A histidine sits on a strand of this target, a YopX family protein from the Bacillus cereus group, near a patch of hydrophobic side chains. The starting binder, a 119-residue nanobody, met that histidine with hydrogen bonds from a tyrosine and nearby serines. All structures and binding outcomes here were computed, with no experiment behind them.

Target: MFSTVYDIRFKGLSLDGKWFEGLVDFKHVGQTVATFIDKHQVKKDTVGQYIGMDGAKGELLYVGDVVKVEYKEFGKVPAVIEWDRESRSIKLAVYDNVKAIGDKPYDTMTLEGFMDGDLERIGNVHSDADKAVWGA

Starting nanobody: QVQLVESGGGLVQPGGSLRLSCAASGSGGLALLMGWYRQAPGEQRESVASMVYGGKTTYADSVKGRFTISRDNAKNTVALQMNSLKPEDTAVYYCHAEILTQGGILEYWGQGTQVTVSS

Backbone model:
């Protein structure tokens, strides 16, 4: 389990398809709010929290990212970084292959024992461009 | 299932005080924003006060200096201390939250609590 108290941040996908990172803010608009990160409006359903761990290429890792993870004797398999409501913790939802992302995961792993650099980000579940490449 | 449950509304004379409270039950997520809106009969719902997880507050001009919002992030609760109440503050007050879940940030509303300021 990582602590996010020291380095709290999020990322979100803007209305025009660009990722922004930072703190979340809100502006009152009519009878509700619009969501902003780094002064850019983002789609609420794409916002993910920084997990306190950096990837194999030094990239910051966020909930919603798809990573490669060493899994038992099967080698590197795709996993989605997810927030688990029941345990109130971040977990990896492990899949047989990238085409299975979105279905029931094959397994779930905690982050216990993973260090910076152990996970390689290969995409994000909210990125249409990544999904298209995964379908190839 | 997240539910927002308000309490503390009622009838009060002008110049009086009320304290509204709201708790987010069933939440497994981080409440990034909690706050209050109000709606008088025949009017659009309007923002009254809000507080982001990091403590930044926003108040409607009409309530600045009279209302104070506070949060307990550990309990996912928000409160609104309303002082120097005026008849114009009469409305249904709704708890509002933007909560980060596995599906991103989701918006939640309470069922509302009536505040009536009348002599």
């Amino acid at each position: 389990m990582f602590s996010t108290v020291y380095d709290i941040r999020f990322k979100g996908l803007s209305l025009d398809g660009k990722w922004f990172e930072g703190l979340v803010d809100f502006k009152h608009v009519g009878q509700t709010v619009a969501t902003f990160i780094d002064k850019h409006q983002v789609k609420k359903d794409t916002v993910g929290q920084y997990i306190g761990m950096d990837g194999a290429k030094g990239e910051l890792l966020y909930v919603g990212d798809v990573v490669k993870v060493e899994y038992k004797e099967f080698g590197k398999v795709p996993a989605v970084i997810e927030w688990d409501r029941e345990s109130r913790s971040i977990k990896l939802a492990v899949y047989d292959n990238v085409k299975a992302i979105g279905d029931k995961p094959y397994d779930t792993m905690t982050l216990e024992g993973f260090m910076d650099g152990d996970l390689e980000r290969i995409g994000n579940v909210h990125s249409d461009a990544d999904k298209a490449v995964w379908g190839a | 299932q997240v539910q927002l449950v308000e309490s503390g509304g009622g009838l009060v004379q002008p110049g009086g005080s009320l304290r509204l409270s709201c708790a987010a039950s069933g939440s497994g997520g981080l409440a990034l924003l909690m706050g209050w809106y109000r709606q008088a009969p025949g009017e659009q719902r309007e923002s009254v006060a809000s507080m982001v997880y990091g403590g930044k507050t926003t108040y409607a001009d009409s309530v600045k200096g009279r209302f104070t919002i506070s949060r307990d992030n550990a309990k996912n609760t928000v409160a609104l201390q309303m002082n120097s109440l005026k008849p114009e503050d009469t409305a249904v007050y709704y708890c509002h939250a933007e909560i980060l879940t596995q599906g991103g940030i989701l918006e939640y509303w309470g069922q509302g609590t009536q505040v009536t300021v009348s002599s």

Numbering runs sequentially along each chain, without an antibody scheme. Each step mutated the incumbent, the best design so far, and was compared with it.

## Step 1: E98A

The binder's E98, in CDR3, lay against target F26 and V33 and formed a salt bridge with K44. With alanine there, predicted affinity rose. A98 touched only F26, while binder E107 gained a hydrogen bond to the target's V33 backbone. Removing a charge from beside hydrophobic residues may have outweighed the lost salt bridge. E98A was carried forward.

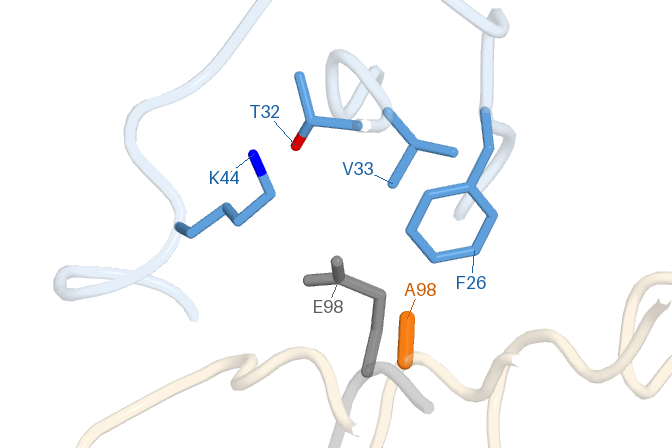
E98A with target F26, T32, V33 and K44; close-ups show the old side chain in gray, the new in orange and the target's residues in blue. Each close-up shows one of several predicted models, with close polar atoms joined by dashes; only those that persist from model to model count as bonds in the text.

## Step 2: L33N

In CDR1, the binder's L33 rested on target F26 and V33. The asparagine variant was predicted to bind far less tightly than the incumbent. No reliable pose emerged, plausibly because a polar amide suits these greasy partners poorly.

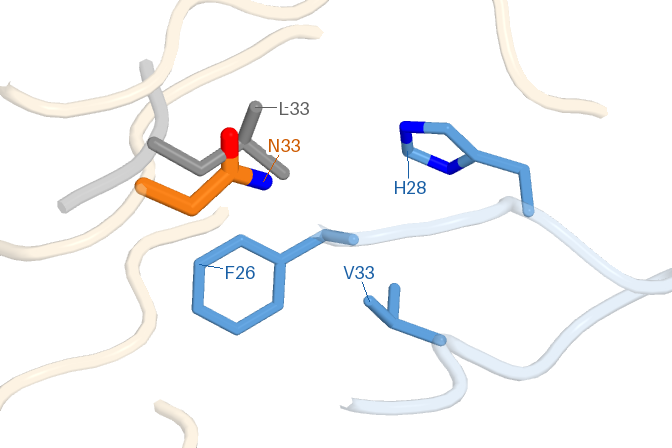
L33N with target F26, H28 and V33.

## Step 3: L33S+H96L

Serine replaced the same leucine, and leucine replaced CDR3's H96, which grazed target V33. The modelled binder held the target much less firmly. Its placement was uncertain. Serine probably left F26 uncovered, though H96L may have contributed.

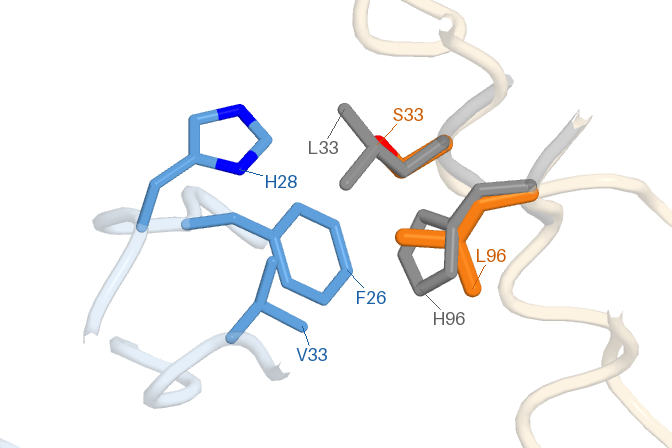
L33S+H96L, laid onto the earlier design's pose, with target F26, H28 and V33.

## Step 4: L33Y+G104F

Aromatic rings replaced the binder's L33 and CDR3's G104, which brushed target K44, D45 and V47. This variant was expected to bind far less avidly than the incumbent. It found no convincing fit, and either ring could have crowded the interface.

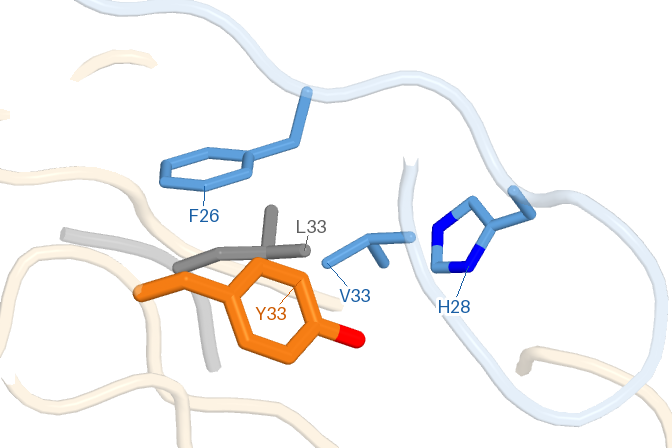
L33Y with target F26, H28 and V33.

## Step 5: Q102N

The binder's Q102, in CDR3, only skimmed target W83 and R85. With the shorter amide, predicted affinity held about steady. N102 contacted target E82 and W83 and hydrogen-bonded to the W83 backbone, but binder E107 lost its bond to V33. The gains and losses perhaps cancelled, and the incumbent stayed.

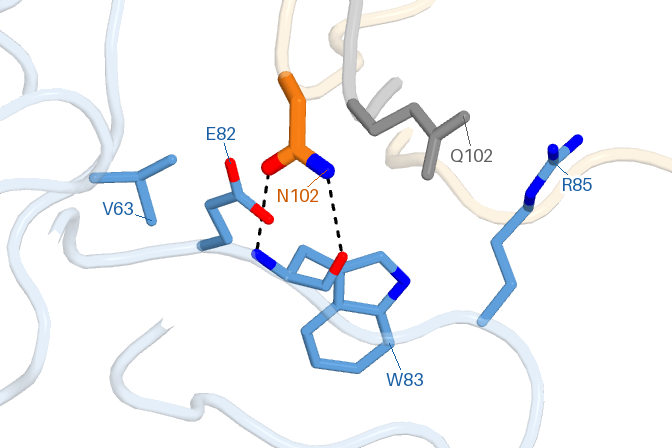
Q102N with target V63, E82, W83 and R85.

## Step 6: L33R+G104Y

Arginine took the binder position facing target F26 and V33, and tyrosine replaced the glycine near K44. The computed complex was much weaker than the incumbent's. Its geometry remained unresolved. A charge against the hydrophobic patch is one suspect, and bulk in the loop is another.

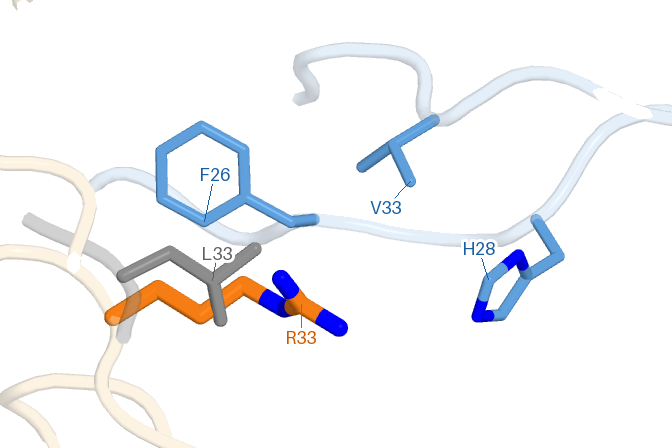
L33R with target F26, H28 and V33.

## Step 7: I105E

CDR3's I105 nestled against target F26, K44 and V47, with a backbone-to-backbone hydrogen bond to K44. With glutamate, the binder's predicted grip loosened sharply. No dependable pose remained. Even with a lysine nearby, this spot appears to need a nonpolar side chain.

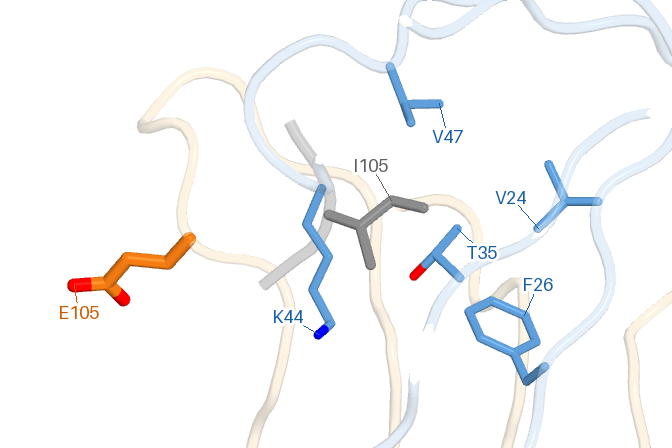
I105E, laid onto the earlier design's pose, with target V24, F26, T35, K44 and V47.

## Step 8: L100T

The binder's L100, also in CDR3, covered target F10 and V47. The threonine variant was expected to bind much less avidly. It could not be placed with confidence, perhaps because threonine is too short to span those residues.

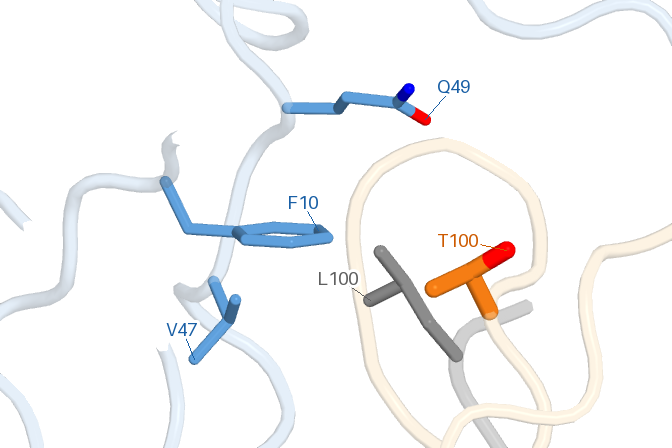
L100T with target F10, V47 and Q49.

## Step 9: K56I+Q102F

CDR2's K56 formed a salt bridge with target D25, while binder Q102 lightly met W83 and R85. With both replaced, predicted affinity fell. F102 leaned on W83, but I56 made no lasting contact. The missing salt bridge is a reasonable explanation, although neither mutation was tested alone.

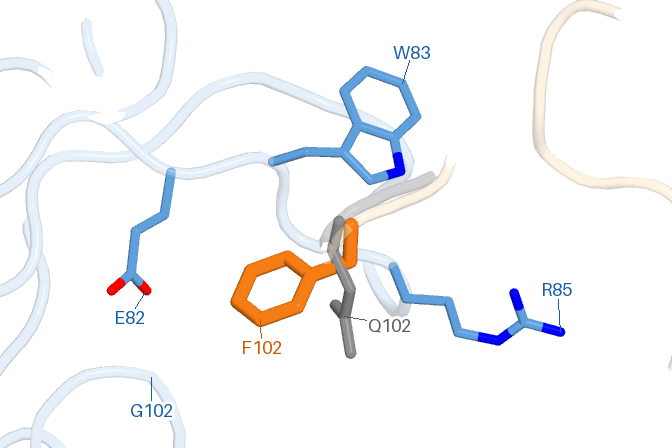
Q102F with the target's E82, W83, R85 and G102.

## Step 10: L32F+G103L

CDR1's L32 sat among target F10, V24 and F26, and CDR3's G103 grazed D45. With both enlarged, the complex was predicted to be far looser than the incumbent's. No trustworthy arrangement appeared. The ring may have overfilled its niche, or the loop may have resisted leucine.

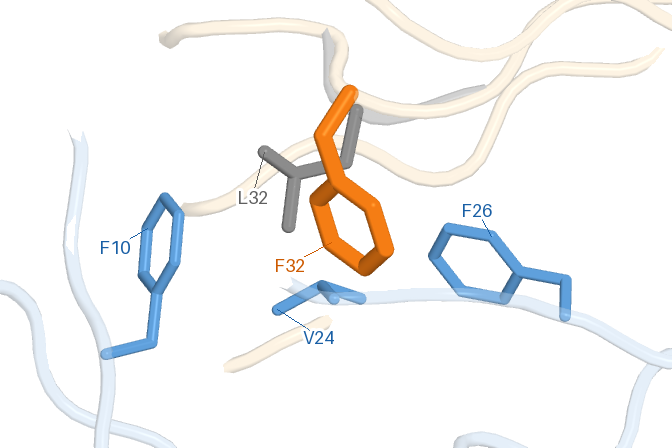
L32F, laid onto the earlier design's pose, with target F10, V24 and F26.

## Step 11: L33F

Phenylalanine replaced the binder leucine resting on target F26 and V33. The modelled binder held the target less firmly. F33 kept those partners and reached H28, while binder E107 lost its packing against V33. Staying hydrophobic seemed to preserve the pose, but leucine's shape apparently fitted better.

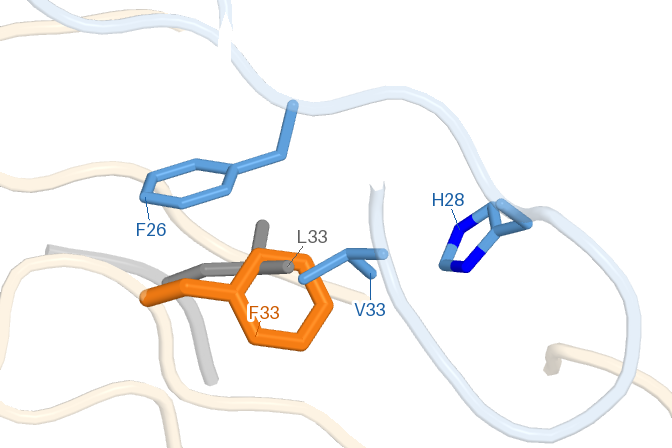
L33F with target F26, H28 and V33.

## Step 12: L32I

The binder's L32, against target F10, V24 and F26, became its isomer. This variant was expected to bind far less avidly than the incumbent. I32 touched the same residues, so the contacts do not explain the drop. Branching closer to the backbone might have strained the loop.

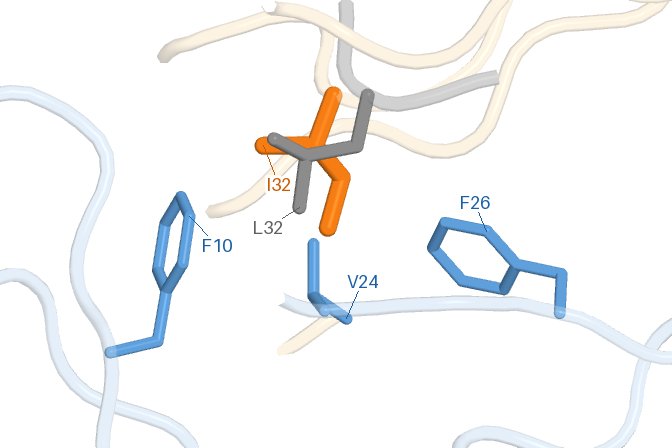
L32I with target F10, V24 and F26.

## Step 13: Q102R

Arginine replaced the binder glutamine at the edge of target W83 and R85. Computed affinity fell steeply. The pose became uncertain. Since asparagine was tolerated here, added length or repulsion from R85 may have been responsible.

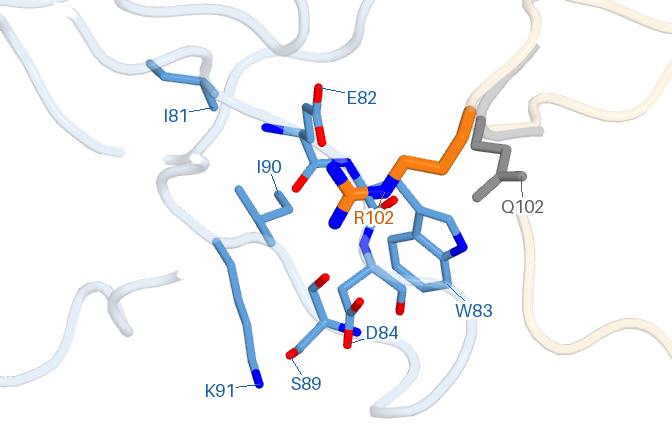
Q102R, laid onto the earlier design's pose, with target I81, E82, W83, D84, S89, I90 and K91.

## Step 14: G28N+L33V

Both mutations lay in CDR1, where G28 brushed target W83 and L33 met F26 and V33. The variant was predicted to bind much less tightly than the incumbent. It settled into no credible position. Valine may have lacked leucine's reach, or the loop may have needed glycine's flexibility.

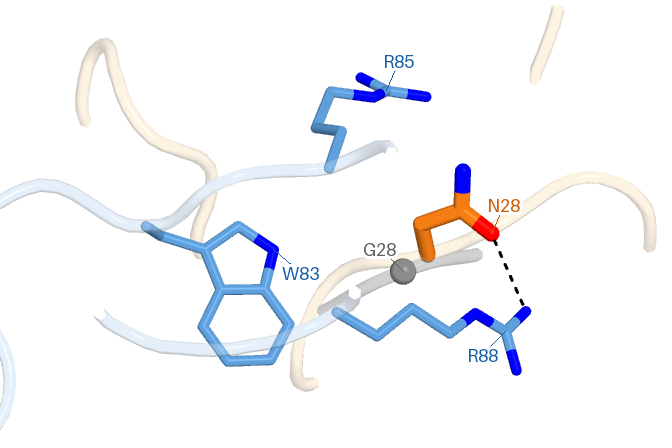
G28N with target W83, R85 and R88.

## Step 15: Y53W+I105D

CDR2's Y53 touched target I8, and binder I105 lay against F26, K44 and V47. With these mutations, the modelled hold on the target was far weaker. The binder adopted a different pose, with W53 against target K68, K76, V77, P78 and I122, and D105 without a stable partner. The acid may have dislodged it, echoing I105E, though tryptophan's role was not isolated.

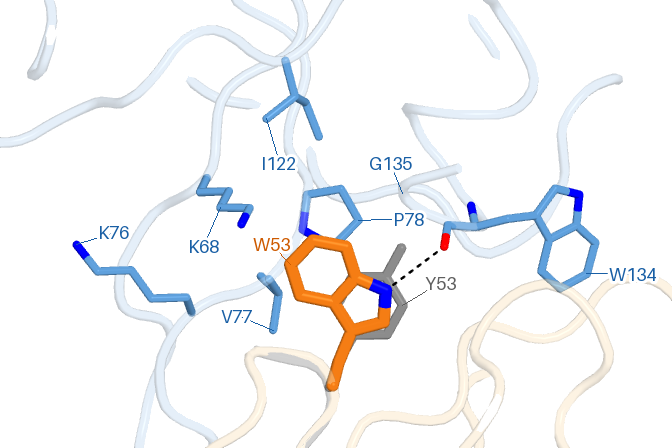
Y53W, with the old binder laid onto the new pose, near target K68, K76, V77, P78, I122, W134 and G135.

## Step 16: L32K

Lysine replaced the binder leucine tucked among target F10, V24 and F26. This variant was expected to bind less avidly. K32 kept only F26, the pose shifted, and framework Y37 left target H28 and gained bonds to T32 and the V33 backbone. Charge probably suited the niche poorly, yet isoleucine fared worse, so hydrophobicity cannot be the whole story.

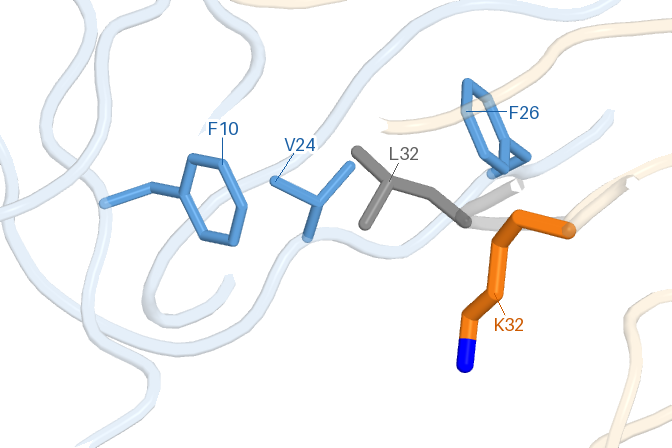
L32K with target F10, V24 and F26.

## Step 17: L100Y+G103N

In CDR3, L100 covered target F10 and V47, and G103 skimmed D45. With both mutations introduced, predicted affinity rose. Y100 retained leucine's partners, extended to G48 and Q49, and hydrogen-bonded to the Q49 backbone, while N103 still only grazed D45. The tyrosine's reach offers a plausible explanation, but the pair was never separated. Both were carried forward.

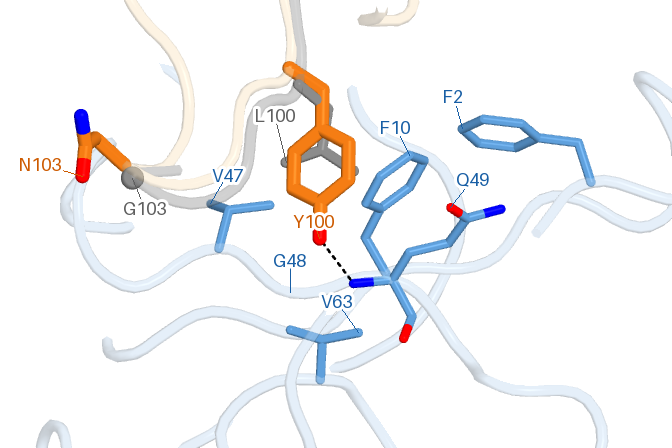
L100Y+G103N with target F2, F10, V47, G48, Q49 and V63.

## What the target wants

The best design was E98A+L100Y+G103N, with a confidently modelled interface and better predicted binding than the start.

Final nanobody: QVQLVESGGGLVQPGGSLRLSCAASGSGGLALLMGWYRQAPGEQRESVASMVYGGKTTYADSVKGRFTISRDNAKNTVALQMNSLKPEDTAVYYCHAAIYTQNGILEYWGQGTQVTVSS

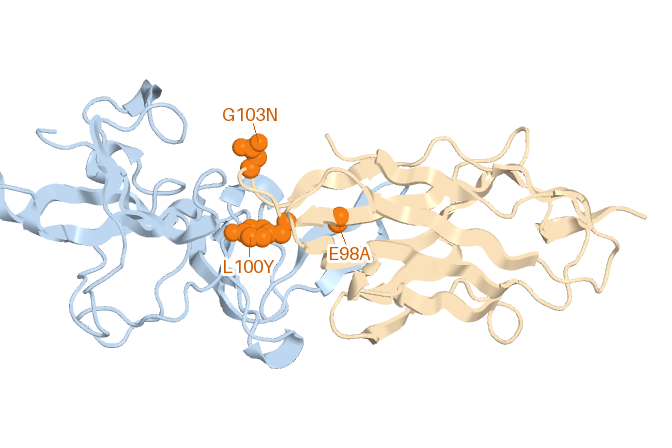
The final complex, with the target pale blue, the binder pale orange and side chains that differ from the start as orange spheres.

The predictions favor well-fitted hydrophobic cover for target F10, V24, F26, V33 and V47. On the binder, that means leucine at 32 and 33, isoleucine at 105, small alanine at 98 and a large side chain at 100, where tyrosine, tested alongside N103, also reached Q49.

Polar contacts surround this core. Binder Y37, S47 and S50 hydrogen-bond to target H28, K56 pairs with D25, and E107 engages T32, V33 and K44. Of these binder residues, only K56 was mutated, and never alone.

The predictions disfavor charge at binder positions 32 and 105, asparagine at 33, threonine at 100 and arginine at 102. They also caution against assuming that hydrophobic residues are interchangeable, since both isoleucine at 32 and phenylalanine at 33 fell short of leucine.